User: The target is deoxyuridine 5'-triphosphate nucleotidohydrolase.

Target sequence: MSEENLELKVEKLSADAILPTRGTEQSVGLDLYSNVEATIKPHDRTAIETGIAVAIPRGYYGRVASRSGLSLKFGLEVGAGVIDPDYRGPLVVILYNHSNIEYKVTKGSRIAQLICEKCALPAIVEVAAGSFKSEKDLQTERGTKGFGSTGV

Starting binder sequence: DNEEKFEKLKEKIEELFEEMEEAIDNGTFFENDDEYAYKIFEVALELHELGRLTKEINDAFQEMMGILKVGVDSEEARERFKELMEEVLELLQ

Folding the sequences together gives this model.
Amino acid sequence: MSEENLELKVEKLSADAILPTRGTEQSVGLDLYSNVEATIKPHDRTAIETGIAVAIPRGYYGRVASRSGLSLKFGLEVGAGVIDPDYRGPLVVILYNHSNIEYKVTKGSRIAQLICEKCALPAIVEVAAGSFKSEKDLQTERGTKGFGSTGV
Amino acid sequence: DNEEKFEKLKEKIEELFEEMEEAIDNGTFFENDDEYAYKIFEVALELHELGRLTKEINDAFQEMMGILKVGVDSEEARERFKELMEEVLELLQ
Repeated sequence: MSEENLELKVEKLSADAILPTRGTEQSVGLDLYSNVEATIKPHDRTAIETGIAVAIPRGYYGRVASRSGLSLKFGLEVGAGVIDPDYRGPLVVILYNHSNIEYKVTKGSRIAQLICEKCALPAIVEVAAGSFKSEKDLQTERGTKGFGSTGV
Repeated sequence: DNEEKFEKLKEKIEELFEEMEEAIDNGTFFENDDEYAYKIFEVALELHELGRLTKEINDAFQEMMGILKVGVDSEEARERFKELMEEVLELLQ
């Protein structure tokens, strides 16, 4: 239907905000930029304003993900990061600093990436206790076993 | 033994700064900005482990890394980076 013509509509909340960018034509993530200077104390986290708001297309959610270089080299990690498609508020990046020294976020630097991921919104249907073991049409070969069928 | 490690670390920092200054002078500095930012971060962690990462040194390192993270090659960026390197070396004395 519209999957090949998807648009991410973006509003700048400040004039100097930077729109998300794609590193290469095939990059799944859109780089997100800080609109602020900030300091993340060792072993702490800080919310970083991007200065933008986004309209994630219907049928998707936005996932704010770590950049691999920042994670590997500087010990930074994105927390939370689920952006609902009907959210129109400021896009904020939560950054954890796992390093023993502070990390200064530079205004205009890339701090995370945004990935639009396909998702379903299923209706929730409660079943009676024990149904997954007792009702034939809810049973599977995996059943209620976790961590592989051989691990018991 | 902390003093011996600190003296060796100072030599490592001086060598890194000489390498970066040569790269600035020959125009290759911003081609390796991620690597230099990481090397600065590494020596900051080593100073921290020795109890020698003062606020002033850390502020200078953070600004140096900030210049590299922005990645705009300009005369202002090159001159400011060199000023910061001199400042760090003075603070380590």

Expert: All structures and outcomes here are computed, with each effect judged from a predicted interface and nothing measured in a lab.

User: What happens with D59E and Q62E together in the binder's third helix?

Expert: The mutant comes out far behind the starting design in the prediction. Originally, binder Asp59 forms a salt bridge with target Lys104 while lying near the like-charged Glu102. Binder Gln62 rests against Lys104 and hydrogen bonds to the backbone of both target residues. The mutant has no reliable placement on the target, so its contacts are unknown. Extra negative charge near Glu102 may be unwelcome, but this pair cannot show which change matters.

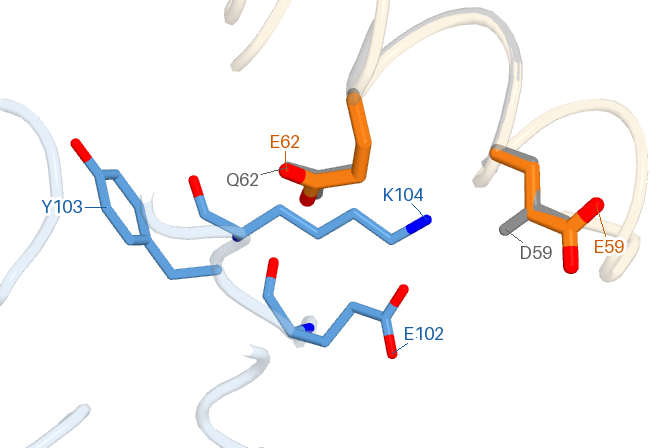
Q62E and D59E are overlaid on the earlier design's pose beside target Glu102, Tyr103 and Lys104, with old side chains gray, new ones orange and target residues blue. In every panel, a dashed line is a polar contact in that particular model; the text goes by what most predictions agree on, which may be fewer bonds.

User: What about Y38F, in the second helix?

Expert: It is level with the starting design in the prediction. Binder Tyr38 lies against target Lys73, and phenylalanine does the same. The ring probably covers the hydrocarbon part of the lysine side chain, with little help from the hydroxyl. The starting sequence remains the working design.

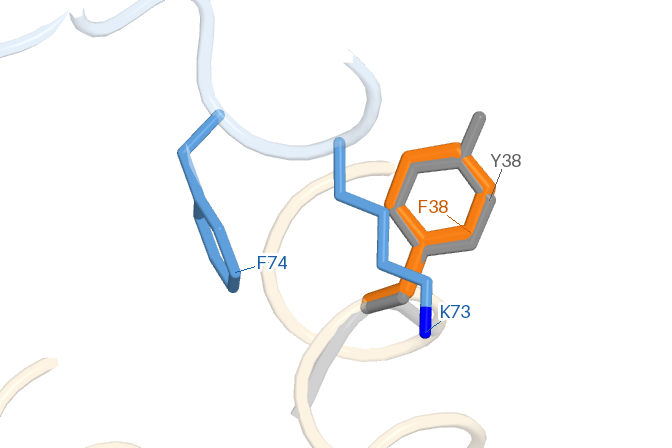
Y38F is shown with target Lys73 and Phe74.

User: And Y38D at the same position?

Expert: That is a much poorer predicted binder. The tyrosine's contact with target Lys73 gives way to an uncertain pose. Aspartate might seem a natural partner for lysine, but it is short and costly to shield from water. With the phenylalanine result, this suggests that a broad packing surface matters more here than an opposite charge.

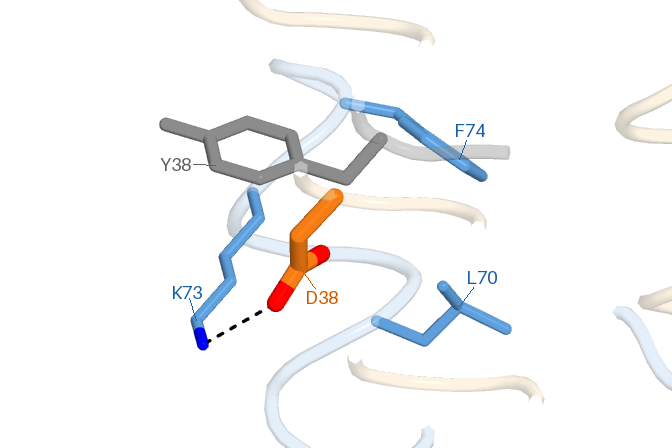
Y38D is shown with target Leu70, Lys73 and Phe74.

User: How do A37V and A44Q fare together?

Expert: They fall far behind in the prediction. Both alanines are in the binder's second helix, where Ala37 only grazes target Phe74 and Ala44 only grazes target Ile101. After the changes, the binder cannot be placed with confidence. Branched valine could crowd its surroundings or strain the helix, and glutamine brings a polar group near a hydrophobic residue. Either could be responsible.

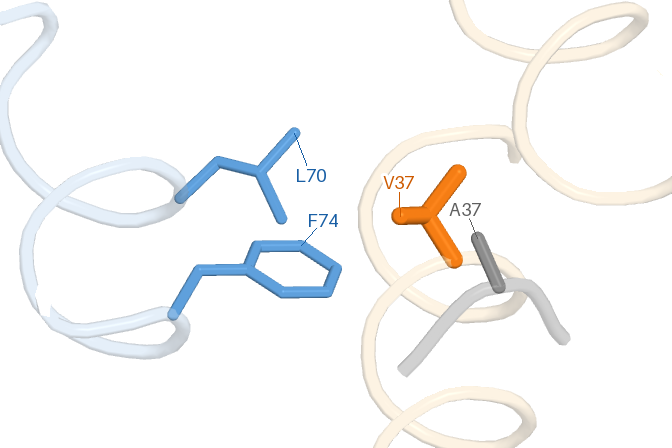
A37V is shown with target Leu70 and Phe74.

User: What does Q62E do by itself?

Expert: It gives a much poorer predicted binder, with no dependable pose. Glutamine's amide can both donate and accept hydrogen bonds, which suits the target backbone at Glu102 and Lys104. Glutamate has nearly the same shape, but cannot donate and brings a negative charge toward Glu102. This change is enough to produce a large drop without D59E, whose own effect remains unknown.

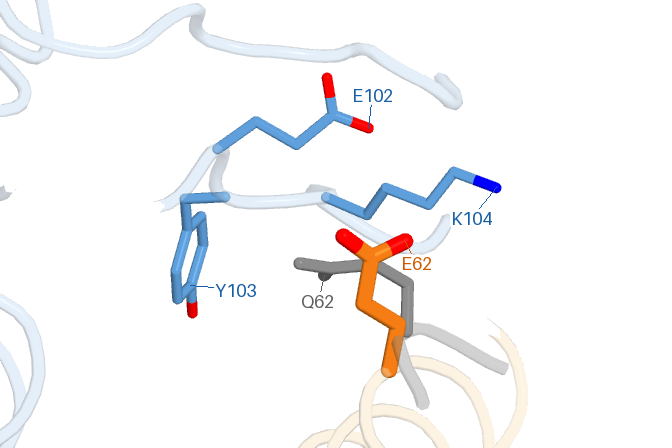
Q62E is shown with target Glu102, Tyr103 and Lys104.

User: What about L53V with K69Q?

Expert: The prediction is essentially unchanged, so neither is carried forward. Leu53, in a binder loop, brushes target Ile101, while valine makes no consistent contact. In the third helix, binder Lys69 lies against target Tyr103 and hydrogen bonds to it. Gln69 instead hydrogen bonds to the target backbone at Lys104 and Thr106, and both packs against and bonds with Thr106 and Ser109. The two changes could each be neutral, or they could cancel.

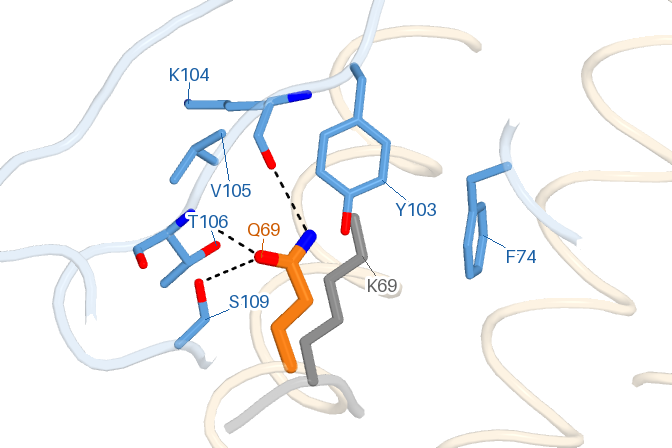
K69Q is shown with target Phe74, Tyr103, Lys104, Val105, Thr106 and Ser109.

User: How does Q62Y compare with the working design?

Expert: It comes out behind in the prediction, and its pose is uncertain. Tyrosine has a hydroxyl, but carries it on a bulky, rigid ring that probably cannot reproduce the glutamine's bonds to the target backbone at Glu102 and Lys104. As with glutamate, the likely problem is losing a well-placed amide.

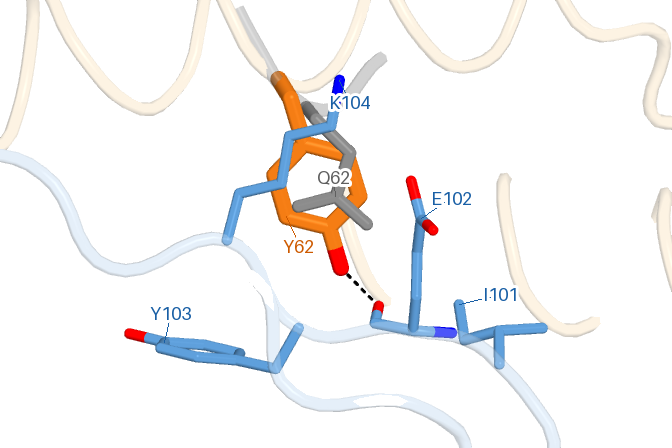
Q62Y is shown with target Ile101, Glu102, Tyr103 and Lys104.

User: And Y38W?

Expert: Predicted binding stays about the same, and the working design keeps Tyr38. Tryptophan rests on target Lys73 just as tyrosine does. Since all three aromatics perform alike and aspartate does much worse, this position seems to favor a ring without being particular about its size.

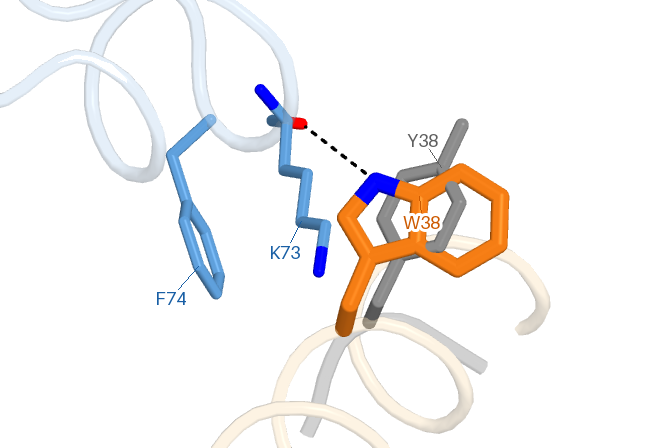
Y38W is shown with target Lys73 and Phe74.

User: What happens with A37F?

Expert: This mutant is a far poorer predicted binder. Binder Ala37 makes only glancing contact with target Phe74, and with phenylalanine there is no trustworthy pose. Two aromatic rings can pack well, but only if there is room. The earlier mutant containing A37V also dropped, which is consistent with a tight space, although that one carried a second change.

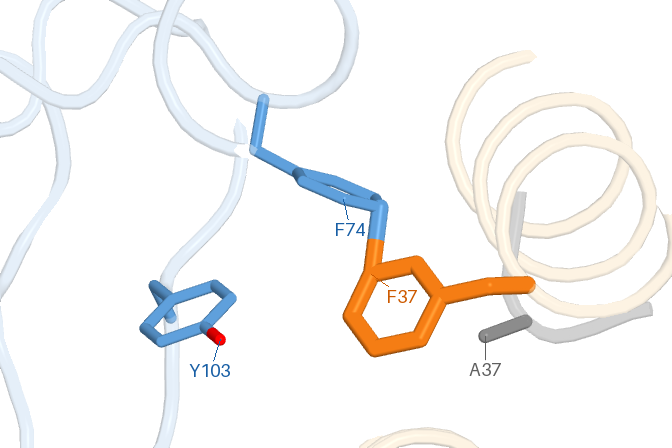
A37F is shown with target Phe74 and Tyr103.

User: What about K69Q alone?

Expert: It comes out ahead in the prediction and becomes the working design. The binder's lysine engaged only target Tyr103. Glutamine keeps a hydrogen bond there, adds bonds to Thr106 and Ser109 and to the backbone of Lys104 and Thr106, and nestles against Ser109. Binder Val70 also gains contact with Thr106. A neutral amide that both donates and accepts seems well suited to this stretch of hydroxyls and backbone groups. The result also suggests that L53V offset the benefit in the earlier pair.

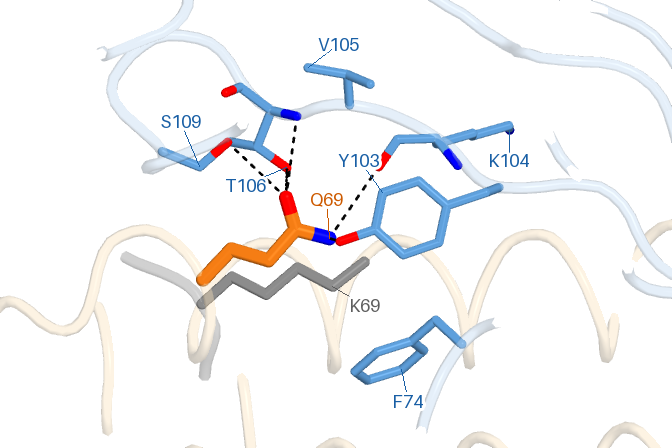
K69Q is shown with target Phe74, Tyr103, Lys104, Val105, Thr106 and Ser109.

User: How do F41K and M65F do on that background?

Expert: The pair lands far behind the working design in the prediction. Phe41, in the binder's second helix, covers target Phe74 and Ile101, while Met65 in the third helix only skims Phe74. The mutant has no reliable pose. Lysine at 41 would put a charge on a hydrophobic patch, and a rigid ring at 65 might not fit, but their effects cannot be separated.

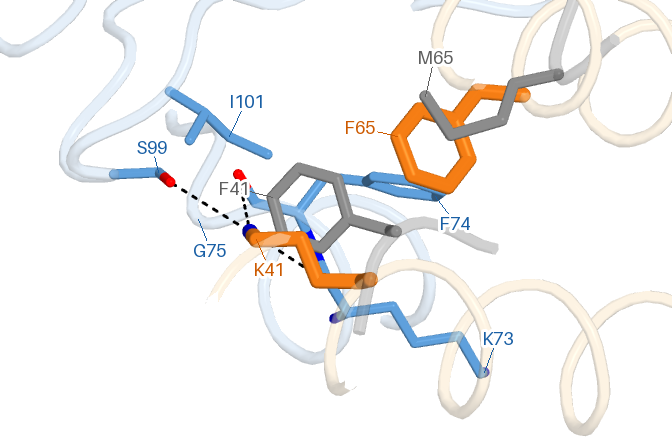
F41K and M65F are shown with target Lys73, Phe74, Gly75, Ser99 and Ile101.

User: And L45Y?

Expert: It is a much poorer predicted binder. Leu45, in the binder's second helix, sits against target Ile101, a good match of two aliphatic side chains. With tyrosine, the placement of the binder becomes uncertain. The longer ring and its hydroxyl may be hard to accommodate against this target loop.

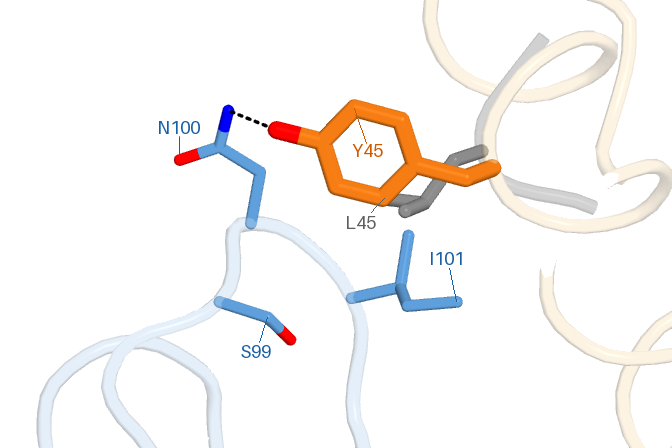
L45Y is shown with target Ser99, Asn100 and Ile101.

User: What does M65K do?

Expert: It makes a better predicted binder, and joins K69Q in the working design. Where methionine hardly reached target Phe74, lysine lies along Phe74 and Tyr103 and hydrogen bonds to the backbone of Lys104. It probably serves two purposes, with its flexible hydrocarbon stem against the rings and its amino group donating to a backbone carbonyl, which methionine's side chain cannot do.

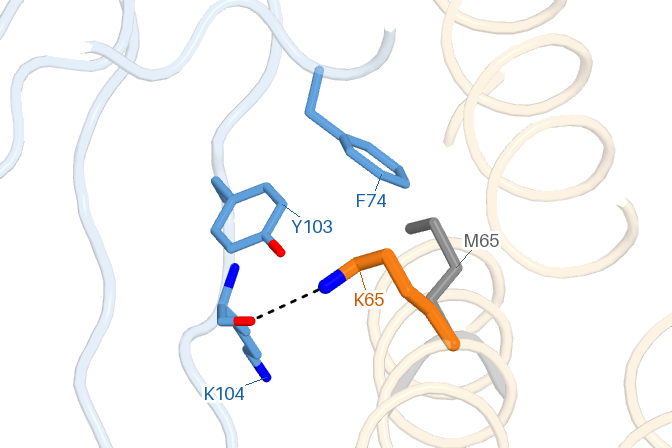
M65K is shown with target Phe74, Tyr103 and Lys104.

User: What about N32D, in the second helix?

Expert: It comes out neither ahead nor behind in the prediction, and is not kept. Neither asparagine nor aspartate has a lasting contact with the target here. Elsewhere, binder Asp33 gains a backbone hydrogen bond with target Lys73, while binder Asp59 loses its salt bridge to target Lys104. These shifts may balance, or may simply matter little.

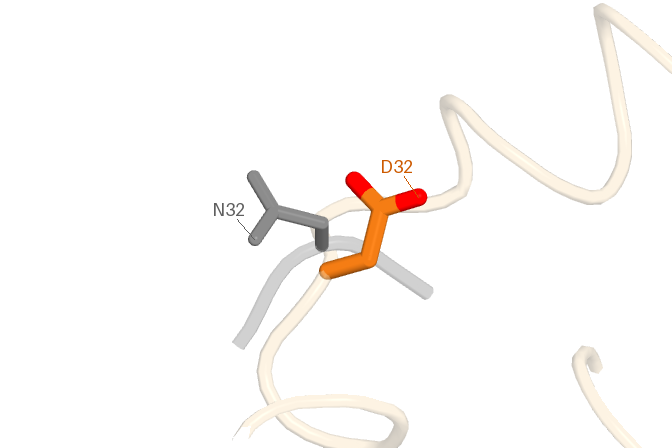
N32D is shown with no target residue near enough to draw.

User: How do F41W and A44L fare together?

Expert: The mutant comes out ahead in the prediction and becomes the working design. In the preceding design, binder Phe41 contacts target Phe74, Ser99 and Ile101. Tryptophan keeps Phe74 and Ile101 and reaches Tyr103 in place of Ser99, while binder Lys65 no longer packs against Tyr103. Binder Leu44 presses on Ile101, which alanine only grazed. Fuller coverage of the hydrophobic patch is a plausible reason for the gain, but neither change is tested alone.

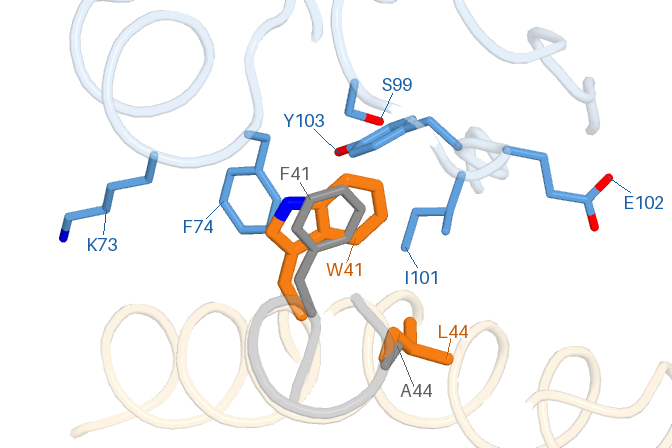
F41W and A44L are shown with target Lys73, Phe74, Ser99, Ile101, Glu102 and Tyr103.

User: Which design is best overall?

Expert: The one carrying K69Q, M65K, F41W and A44L. It is a far better predicted binder than the start, and its interface is modelled with confidence.

Final binder sequence: DNEEKFEKLKEKIEELFEEMEEAIDNGTFFENDDEYAYKIWEVLLELHELGRLTKEINDAFQEMKGILQVGVDSEEARERFKELMEEVLELLQ

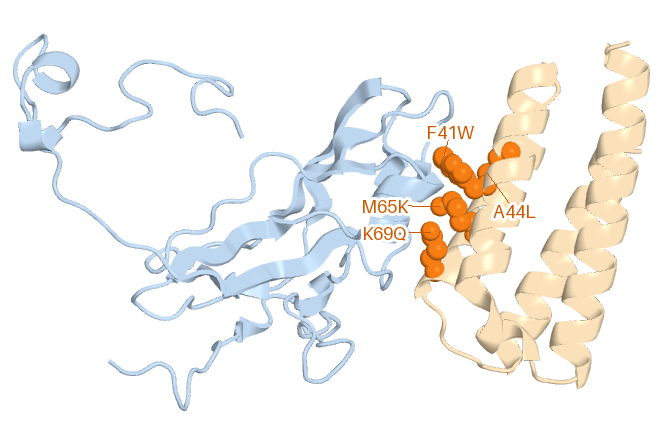
The whole final complex is shown with the target pale blue, the binder pale orange and the side chains that differ from the start as orange spheres.

User: What does this target want from a binder?

Expert: The predictions favor hydrophobic packing from the binder's second helix and hydrogen bonding from its third. On the packing side, Trp41 covers target Phe74, Ile101 and Tyr103, while Leu44, Leu45 and His48 gather around Ile101. Position 38 takes any of the three aromatics against target Lys73.

On the polar side, the predictions favor Gln62 and Lys65 for bonding to the target backbone, at Glu102 and Lys104 for the glutamine and at Lys104 for the lysine. Glutamine is also preferred at 69. In the final model it bonds to target Tyr103, though its earlier bonds toward Thr106 and Ser109 are no longer seen, and binder Val70 rests on Thr106. Binder Asn58 bonds to target Glu102 and Asp59 pairs with Lys104, but neither is changed in isolation.

The predictions argue against glutamate or tyrosine at 62, aspartate at 38, phenylalanine at 37 and tyrosine at 45. The pairs A37V with A44Q and F41K with M65F are also disfavored, without showing which member is responsible. Added bulk appears useful only where there is room, and an opposite charge does not appear to substitute for good packing.